Researcher: The target is a GDSL family lipase from Bacillota, with the sequence MQRFTVSNLSGYLVTHGRTFREPKEDILFFNWSCDTVEFIFSGTHLNVSFRAGCGWELEGPPSDPDVPKRATWPWVAVFLDDNPAPVRKFEVASPNETWLLHHSPEPQMHRIRLVKLTENSKTFLGITGFSAEGEFFPVEQMPTKRLEIVGDSITCGYGNLVKDPNRHFFSADEDAWQAYGPLAARRLGWDCSCVSISGITAVRHAGWMGDYAMNELYAYTDRVYQEKLGLAPEPWDFTKAPNDVVVLNLGTNDCFGILFCPEASELERFTGAYLAFLKHVRQLNGPDTYIVCALGTMNYYLFHDIAVAVDTYKQQTGDARVSLLRFAPIHPFDGLGADGHPSLDTHAKMADELTAFLQTLN

The starting minibinder is MKLDIKEVIDVGFIALDVIDYFGGDNEEAFEKLEKFFENLDVEEAAEHVDVEFLINRLESKVKITKREKLKKALENVIEKLKKYLK

The predicted pose of the binder on its target:
Amino acid sequence: MQRFTVSNLSGYLVTHGRTFREPKEDILFFNWSCDTVEFIFSGTHLNVSFRAGCGWELEGPPSDPDVPKRATWPWVAVFLDDNPAPVRKFEVASPNETWLLHHSPEPQMHRIRLVKLTENSKTFLGITGFSAEGEFFPVEQMPTKRLEIVGDSITCGYGNLVKDPNRHFFSADEDAWQAYGPLAARRLGWDCSCVSISGITAVRHAGWMGDYAMNELYAYTDRVYQEKLGLAPEPWDFTKAPNDVVVLNLGTNDCFGILFCPEASELERFTGAYLAFLKHVRQLNGPDTYIVCALGTMNYYLFHDIAVAVDTYKQQTGDARVSLLRFAPIHPFDGLGADGHPSLDTHAKMADELTAFLQTLN
Amino acid sequence: MKLDIKEVIDVGFIALDVIDYFGGDNEEAFEKLEKFFENLDVEEAAEHVDVEFLINRLESKVKITKREKLKKALENVIEKLKKYLK
């Protein structure tokens, strides 16, 4: 068994989504929903070693003041070759674990993808190395276009693996690979990056008490985890992985900030702050990226205000590469996932809708 | 507040399920949610939504709600809505 560090495999490990390498311990962190580490391996035996960070989740509804908490850990899917279903799905349920990825009596060549299914901020995951009997090879085929989905719980796939709106969320119920963004990207043959956190707002509100709004994270590779490690947050380099399209599906949770501060001026402040965020997204991505300002499918109360911001943006800048997309509401026959979130059936329809829209953009 | 009552109702149900994601002091967040339901315009809701369906959604949440003030707020909305069934 030969040991390989992340640095040893420079040029062999391809990452999808926003990832960073911590250089002192040589750990490749891939914390965002659907962050992927991809490589080609030929051999008889392959292990991967992980560093994981836990969060906490309730063992029942938050409306129970006595509800116990438990540690929750990242979930990973392993995909081989072009198979659409994972061959393994598991929880990395302690800070340091080694997992068998491949074992065969004779050497076999596989393209292997390790996909983080669960969201950043709640859990964290890095690769510390591999041990193997075999060889690594460069990945030869790369997607021609890149889709970035910026969102909240809906974009993370929160609770999408269950059909019970009264079931409280567990990390095991979340599969970001089957969320609408990554589904649409795969249907198009595009690369995908998710920048999403459950409960996050587009912008900061006086009545919202979370640690971050998305406009405070978007410019960074992984501000949440880098600050947790005591590091200065690294700006994301948009030029090395240019986005063909960025979808902003945010605003669902901003209504809580407005409900907690019910002044008419809070809607006007939201519109102004969303406009500023849109300008920043354009600035960071450059002039060629198409920006889609979307909302759905859980509520639409801020859609008009988003539309005003987009109209104002177009009037001020003349930028024609921005559109609105109002996702269709959840159909009653598709049911609801945990905590009333979109089910897998709804995510599939959202992906159909997004795919069709993206195909009109040339 | 000039919100579409259907959207306001949906926001309330989302918050009931995911309030633990908002950060900060959960007790303060629950107090705001209690007041949200206490102040819900039931007459306007009854004019724009299926009252029986809304009562059933609320009853589902009452069954799992152990916070007494929140439970009472939901039960009061249900009681007011029942006046519009006939």

Modeller: All structures and binding effects here come from computation rather than measurement.

Researcher: What does D17N do in the binder's helix 1?

Modeller: It is predicted to be harmful. D17 lies against the target's D339, so removing its negative charge might seem attractive. But the variant has no reliably modelled pose, leaving the result unexplained. The starting design remains the parent.

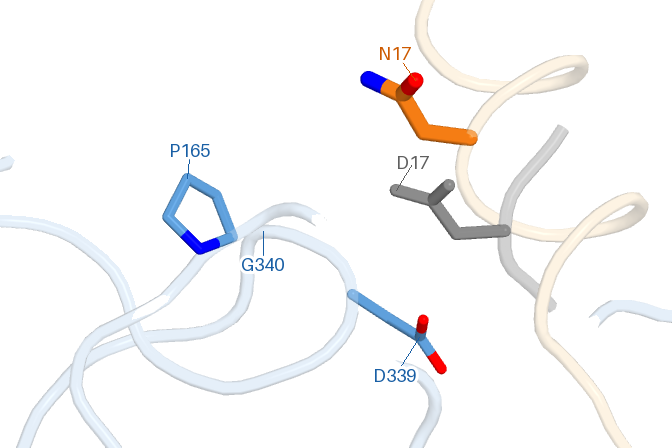
D17N, with the old side chain gray, the new one orange, and target residues P165, D339 and G340 blue. In every panel, a dashed line is a polar contact in that particular model; some don't hold up in repeat predictions, and the text doesn't count them.

Researcher: And A29K, in helix 2?

Modeller: That is predicted to be very helpful. Alanine makes no consistent contact, whereas lysine reaches the target's W208, plausibly because its long chain can lie along the aromatic ring. The binder's K32 also gains a hydrogen bond to the backbone of target F260. This variant becomes the parent.

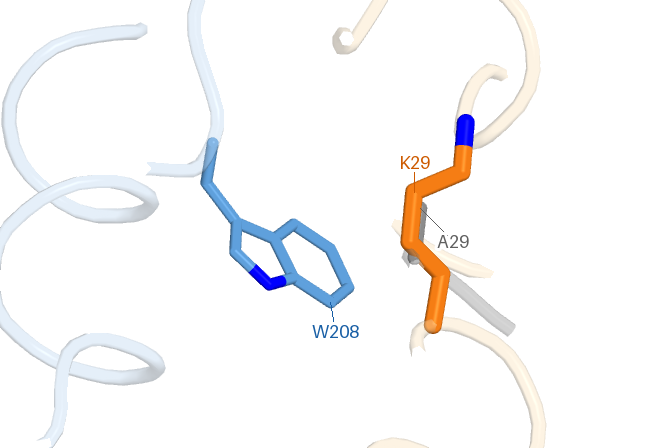
A29K beside the target's W208.

Researcher: How does I64K fare in helix 4?

Modeller: It is predicted to be harmful, so I64 stays. Isoleucine rests on the target's P61; lysine instead hydrogen-bonds to target N166 and, through its backbone, S63. The binder shifts, and its I19 leaves target W208. The new polar contacts apparently do not repay the lost nonpolar packing.

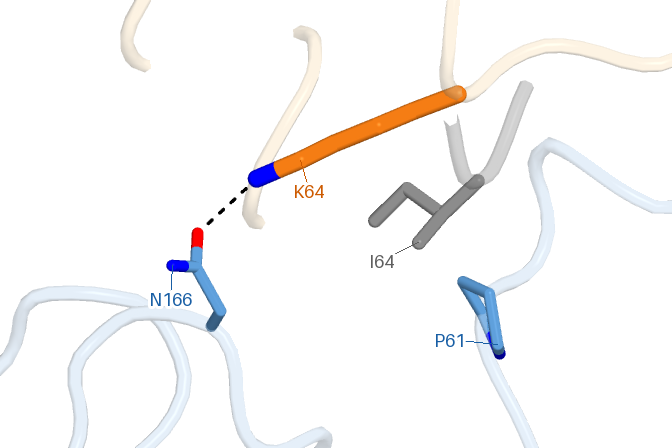
I64K with target residues P61 and N166.

Researcher: What about E7I, in helix 1?

Modeller: This mutation is predicted to be very harmful and is dropped. Glutamate sits against the target's Y300, while isoleucine meets Y301 instead. Other contacts rearrange, with binder I14 losing target M298 and binder Y21 trading target S198 for F169. A branched, nonpolar side chain here may seat the helix less well.

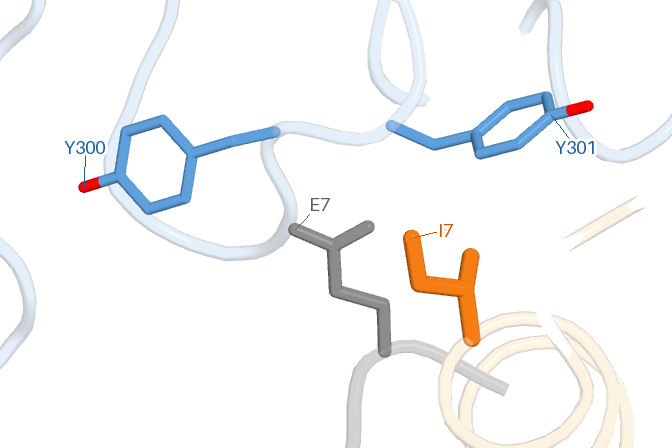
E7I near the target's Y300 and Y301.

Researcher: What happens with F30Y, in helix 2?

Modeller: It is predicted to be strongly harmful. Tyrosine keeps phenylalanine's packing against target P62 and S63 and adds hydrogen bonds to their backbone. However, binder G23 loses its backbone hydrogen bond with target M209, and binder K32 leaves target W208. Accommodating the hydroxyl may disturb that neighbouring patch. The parent keeps F30.

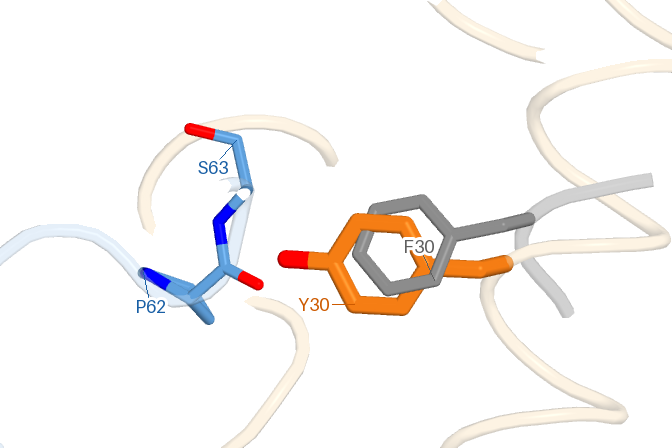
F30Y alongside target residues P62 and S63.

Researcher: And L33K, on the same helix?

Modeller: That is predicted to be very harmful and is not kept. Leucine only grazes the target's F260, and the lysine variant cannot be placed with confidence. A charge may be unwelcome beside that nonpolar ring, but there are no new contacts to judge from.

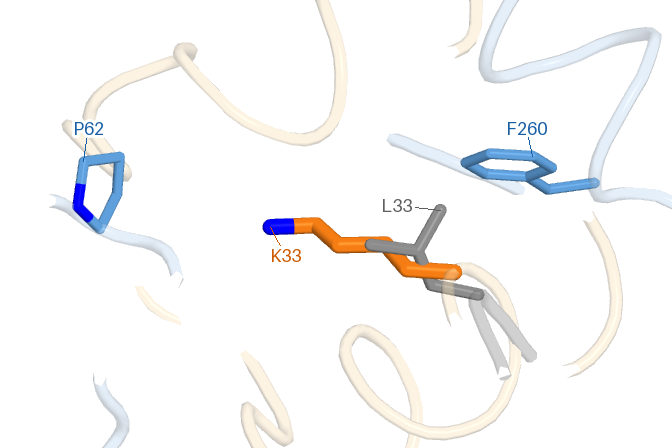
L33K with the target's P62 and F260.

Researcher: What does V11Y do in helix 1?

Modeller: It is predicted to be highly harmful, so valine remains. V11 nestles among the target's C255, F256, L259 and N299. No dependable pose emerges with tyrosine, whose ring is probably too bulky for this site.

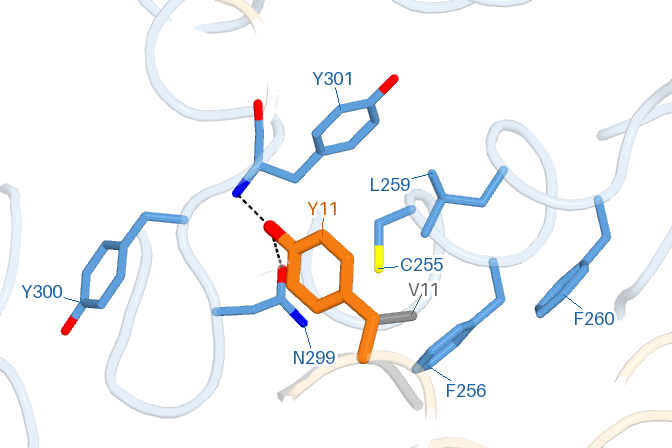
V11Y amid target residues including C255, F256, L259 and N299.

Researcher: How about V18H, further along that helix?

Modeller: This variant is predicted to be very harmful and is set aside. Valine touches target D339. Histidine keeps that contact, hydrogen-bonds to its backbone and reaches target Y158 and H341, while binder K32 loses target W208. Burying a larger, polar ring may cost more than the added contacts return.

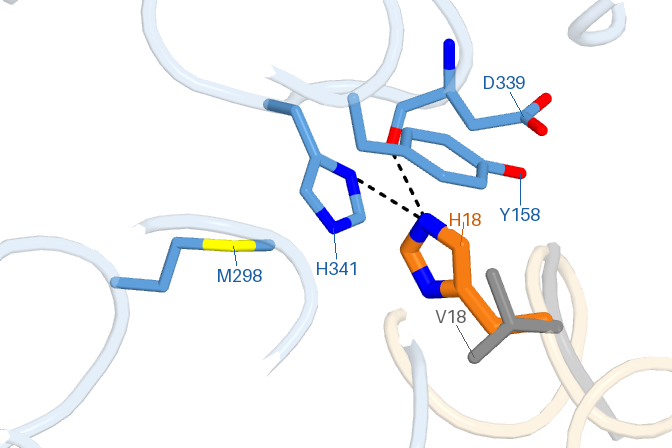
V18H with target residues Y158, M298, D339 and H341.

Researcher: What is the effect of L33M, in helix 2?

Modeller: It is predicted to be harmful. Methionine meets the target's F260 more fully than leucine does, but binder K61 loses its hydrogen bond to target N166. The local contacts do not explain the result, though leucine's shape may suit this position better than flexible methionine or lysine. L33 stays.

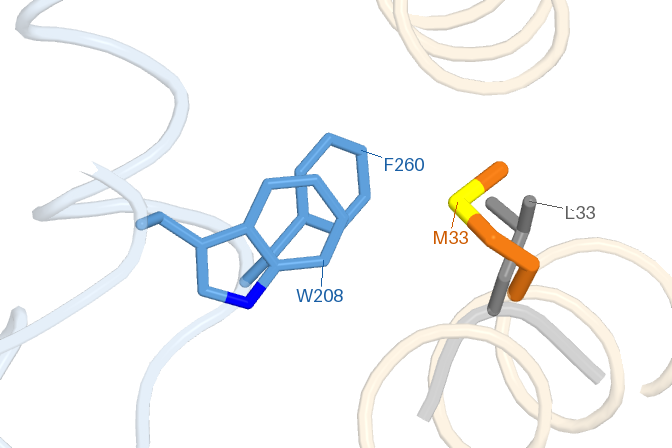
L33M near the target's W208 and F260.

Researcher: And L3K, in the binder's N-terminal loop?

Modeller: That is predicted to be helpful and joins A29K in the parent. Leucine simply leans on target Y301. Lysine preserves that contact, hydrogen-bonds to Y301's backbone, touches target L267 and forms a salt bridge with target D305. It seems to supply both a carbon chain for packing and a complementary charge.

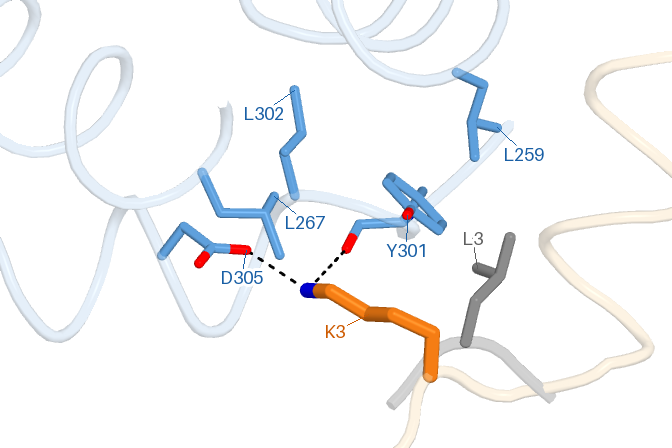
L3K with target residues including L267, Y301 and D305.

Researcher: What about V11R, in helix 1?

Modeller: It is predicted to be severely harmful and is discarded. In this parent, valine contacts the target's C255, F256, L259 and F260. Arginine yields no trustworthy pose; a long, charged side chain probably fits poorly in that hydrophobic site.

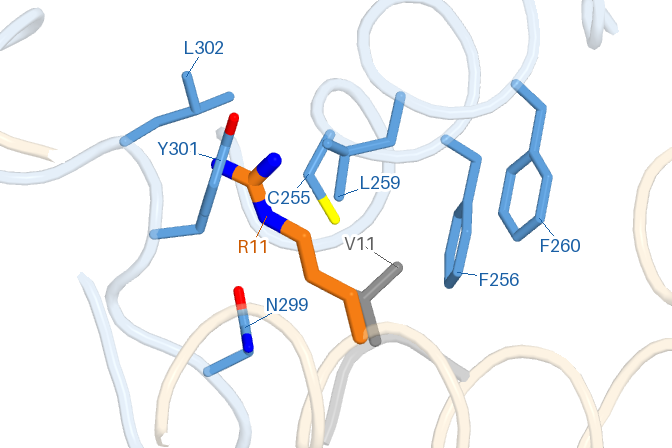
V11R laid onto the parent's pose, with target residues including C255, F256, L259 and F260.

Researcher: How does I14N fare, one turn along?

Modeller: It is predicted to be helpful and is carried into the parent. Asparagine retains isoleucine's contacts with target F256 and M298 and adds a hydrogen bond to target N299, which binder V11 now also touches. That polar partner may explain the benefit, although distant contacts change too, including loss of the salt bridge between binder K66 and target D64.

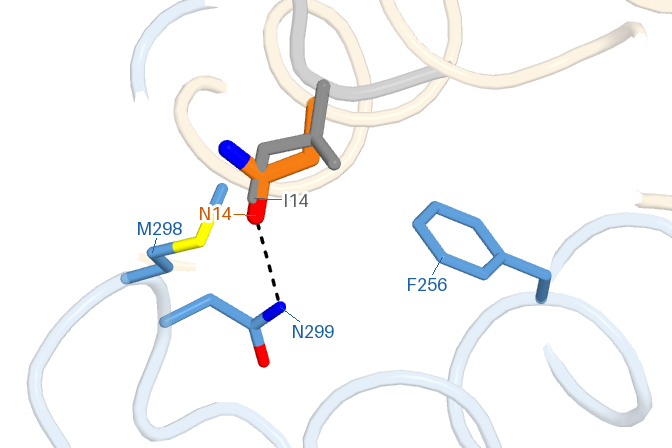
I14N beside the target's F256, M298 and N299.

Researcher: And V11L, in the same helix?

Modeller: This mutation is predicted to be very harmful, so the parent stands. Leucine keeps valine's contacts with target C255, F256, L259 and Y301 but loses N299. The hydrogen bonds from binder N14 to N299 and from binder E7 to the backbone of target Y300 also disappear. As with tyrosine and arginine, extra size seems to be the problem.

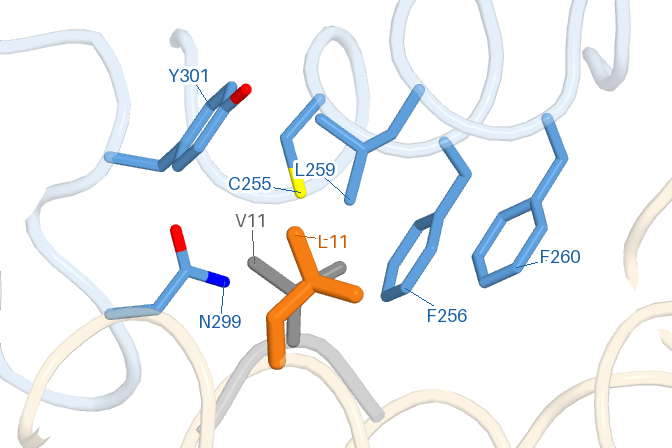
V11L among target residues including C255, F256, L259, N299 and Y301.

Researcher: Which design comes out best overall?

Modeller: L3K+I14N+A29K, a combination predicted to be very helpful relative to the start, with a confidently modelled interface. Its sequence is MKKDIKEVIDVGFNALDVIDYFGGDNEEKFEKLEKFFENLDVEEAAEHVDVEFLINRLESKVKITKREKLKKALENVIEKLKKYLK

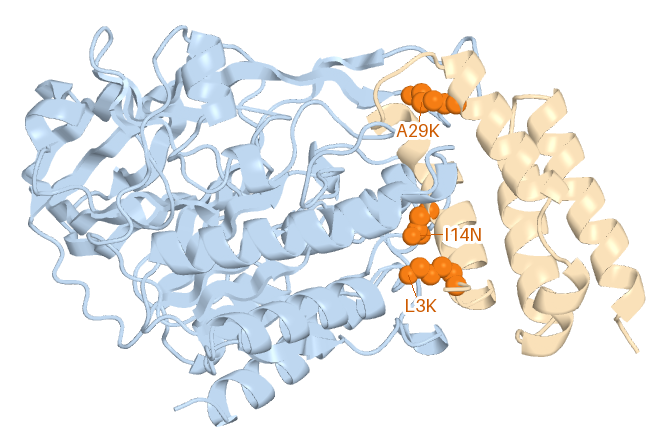
The final complex, with the target pale blue, the binder pale orange and the mutated side chains as orange spheres.

Researcher: So what does this target want from a binder?

Modeller: The predictions favor a compact valine at binder position 11, against the target's C255, F256 and L259. Around it, they favor lysine at 3 for target Y301 and D305, asparagine at 14 for target N299, and lysine at 29 for target W208. They also favor keeping the binder's acidic E7 and D17 and its nonpolar V18, F30, L33 and I64.

They argue against larger side chains at 11, lysine or methionine at 33, and polar replacements at 18, 30 and 64, where new hydrogen bonds come with lost contacts elsewhere. Added polar groups fare best in these models where they find a partner while preserving the surrounding packing.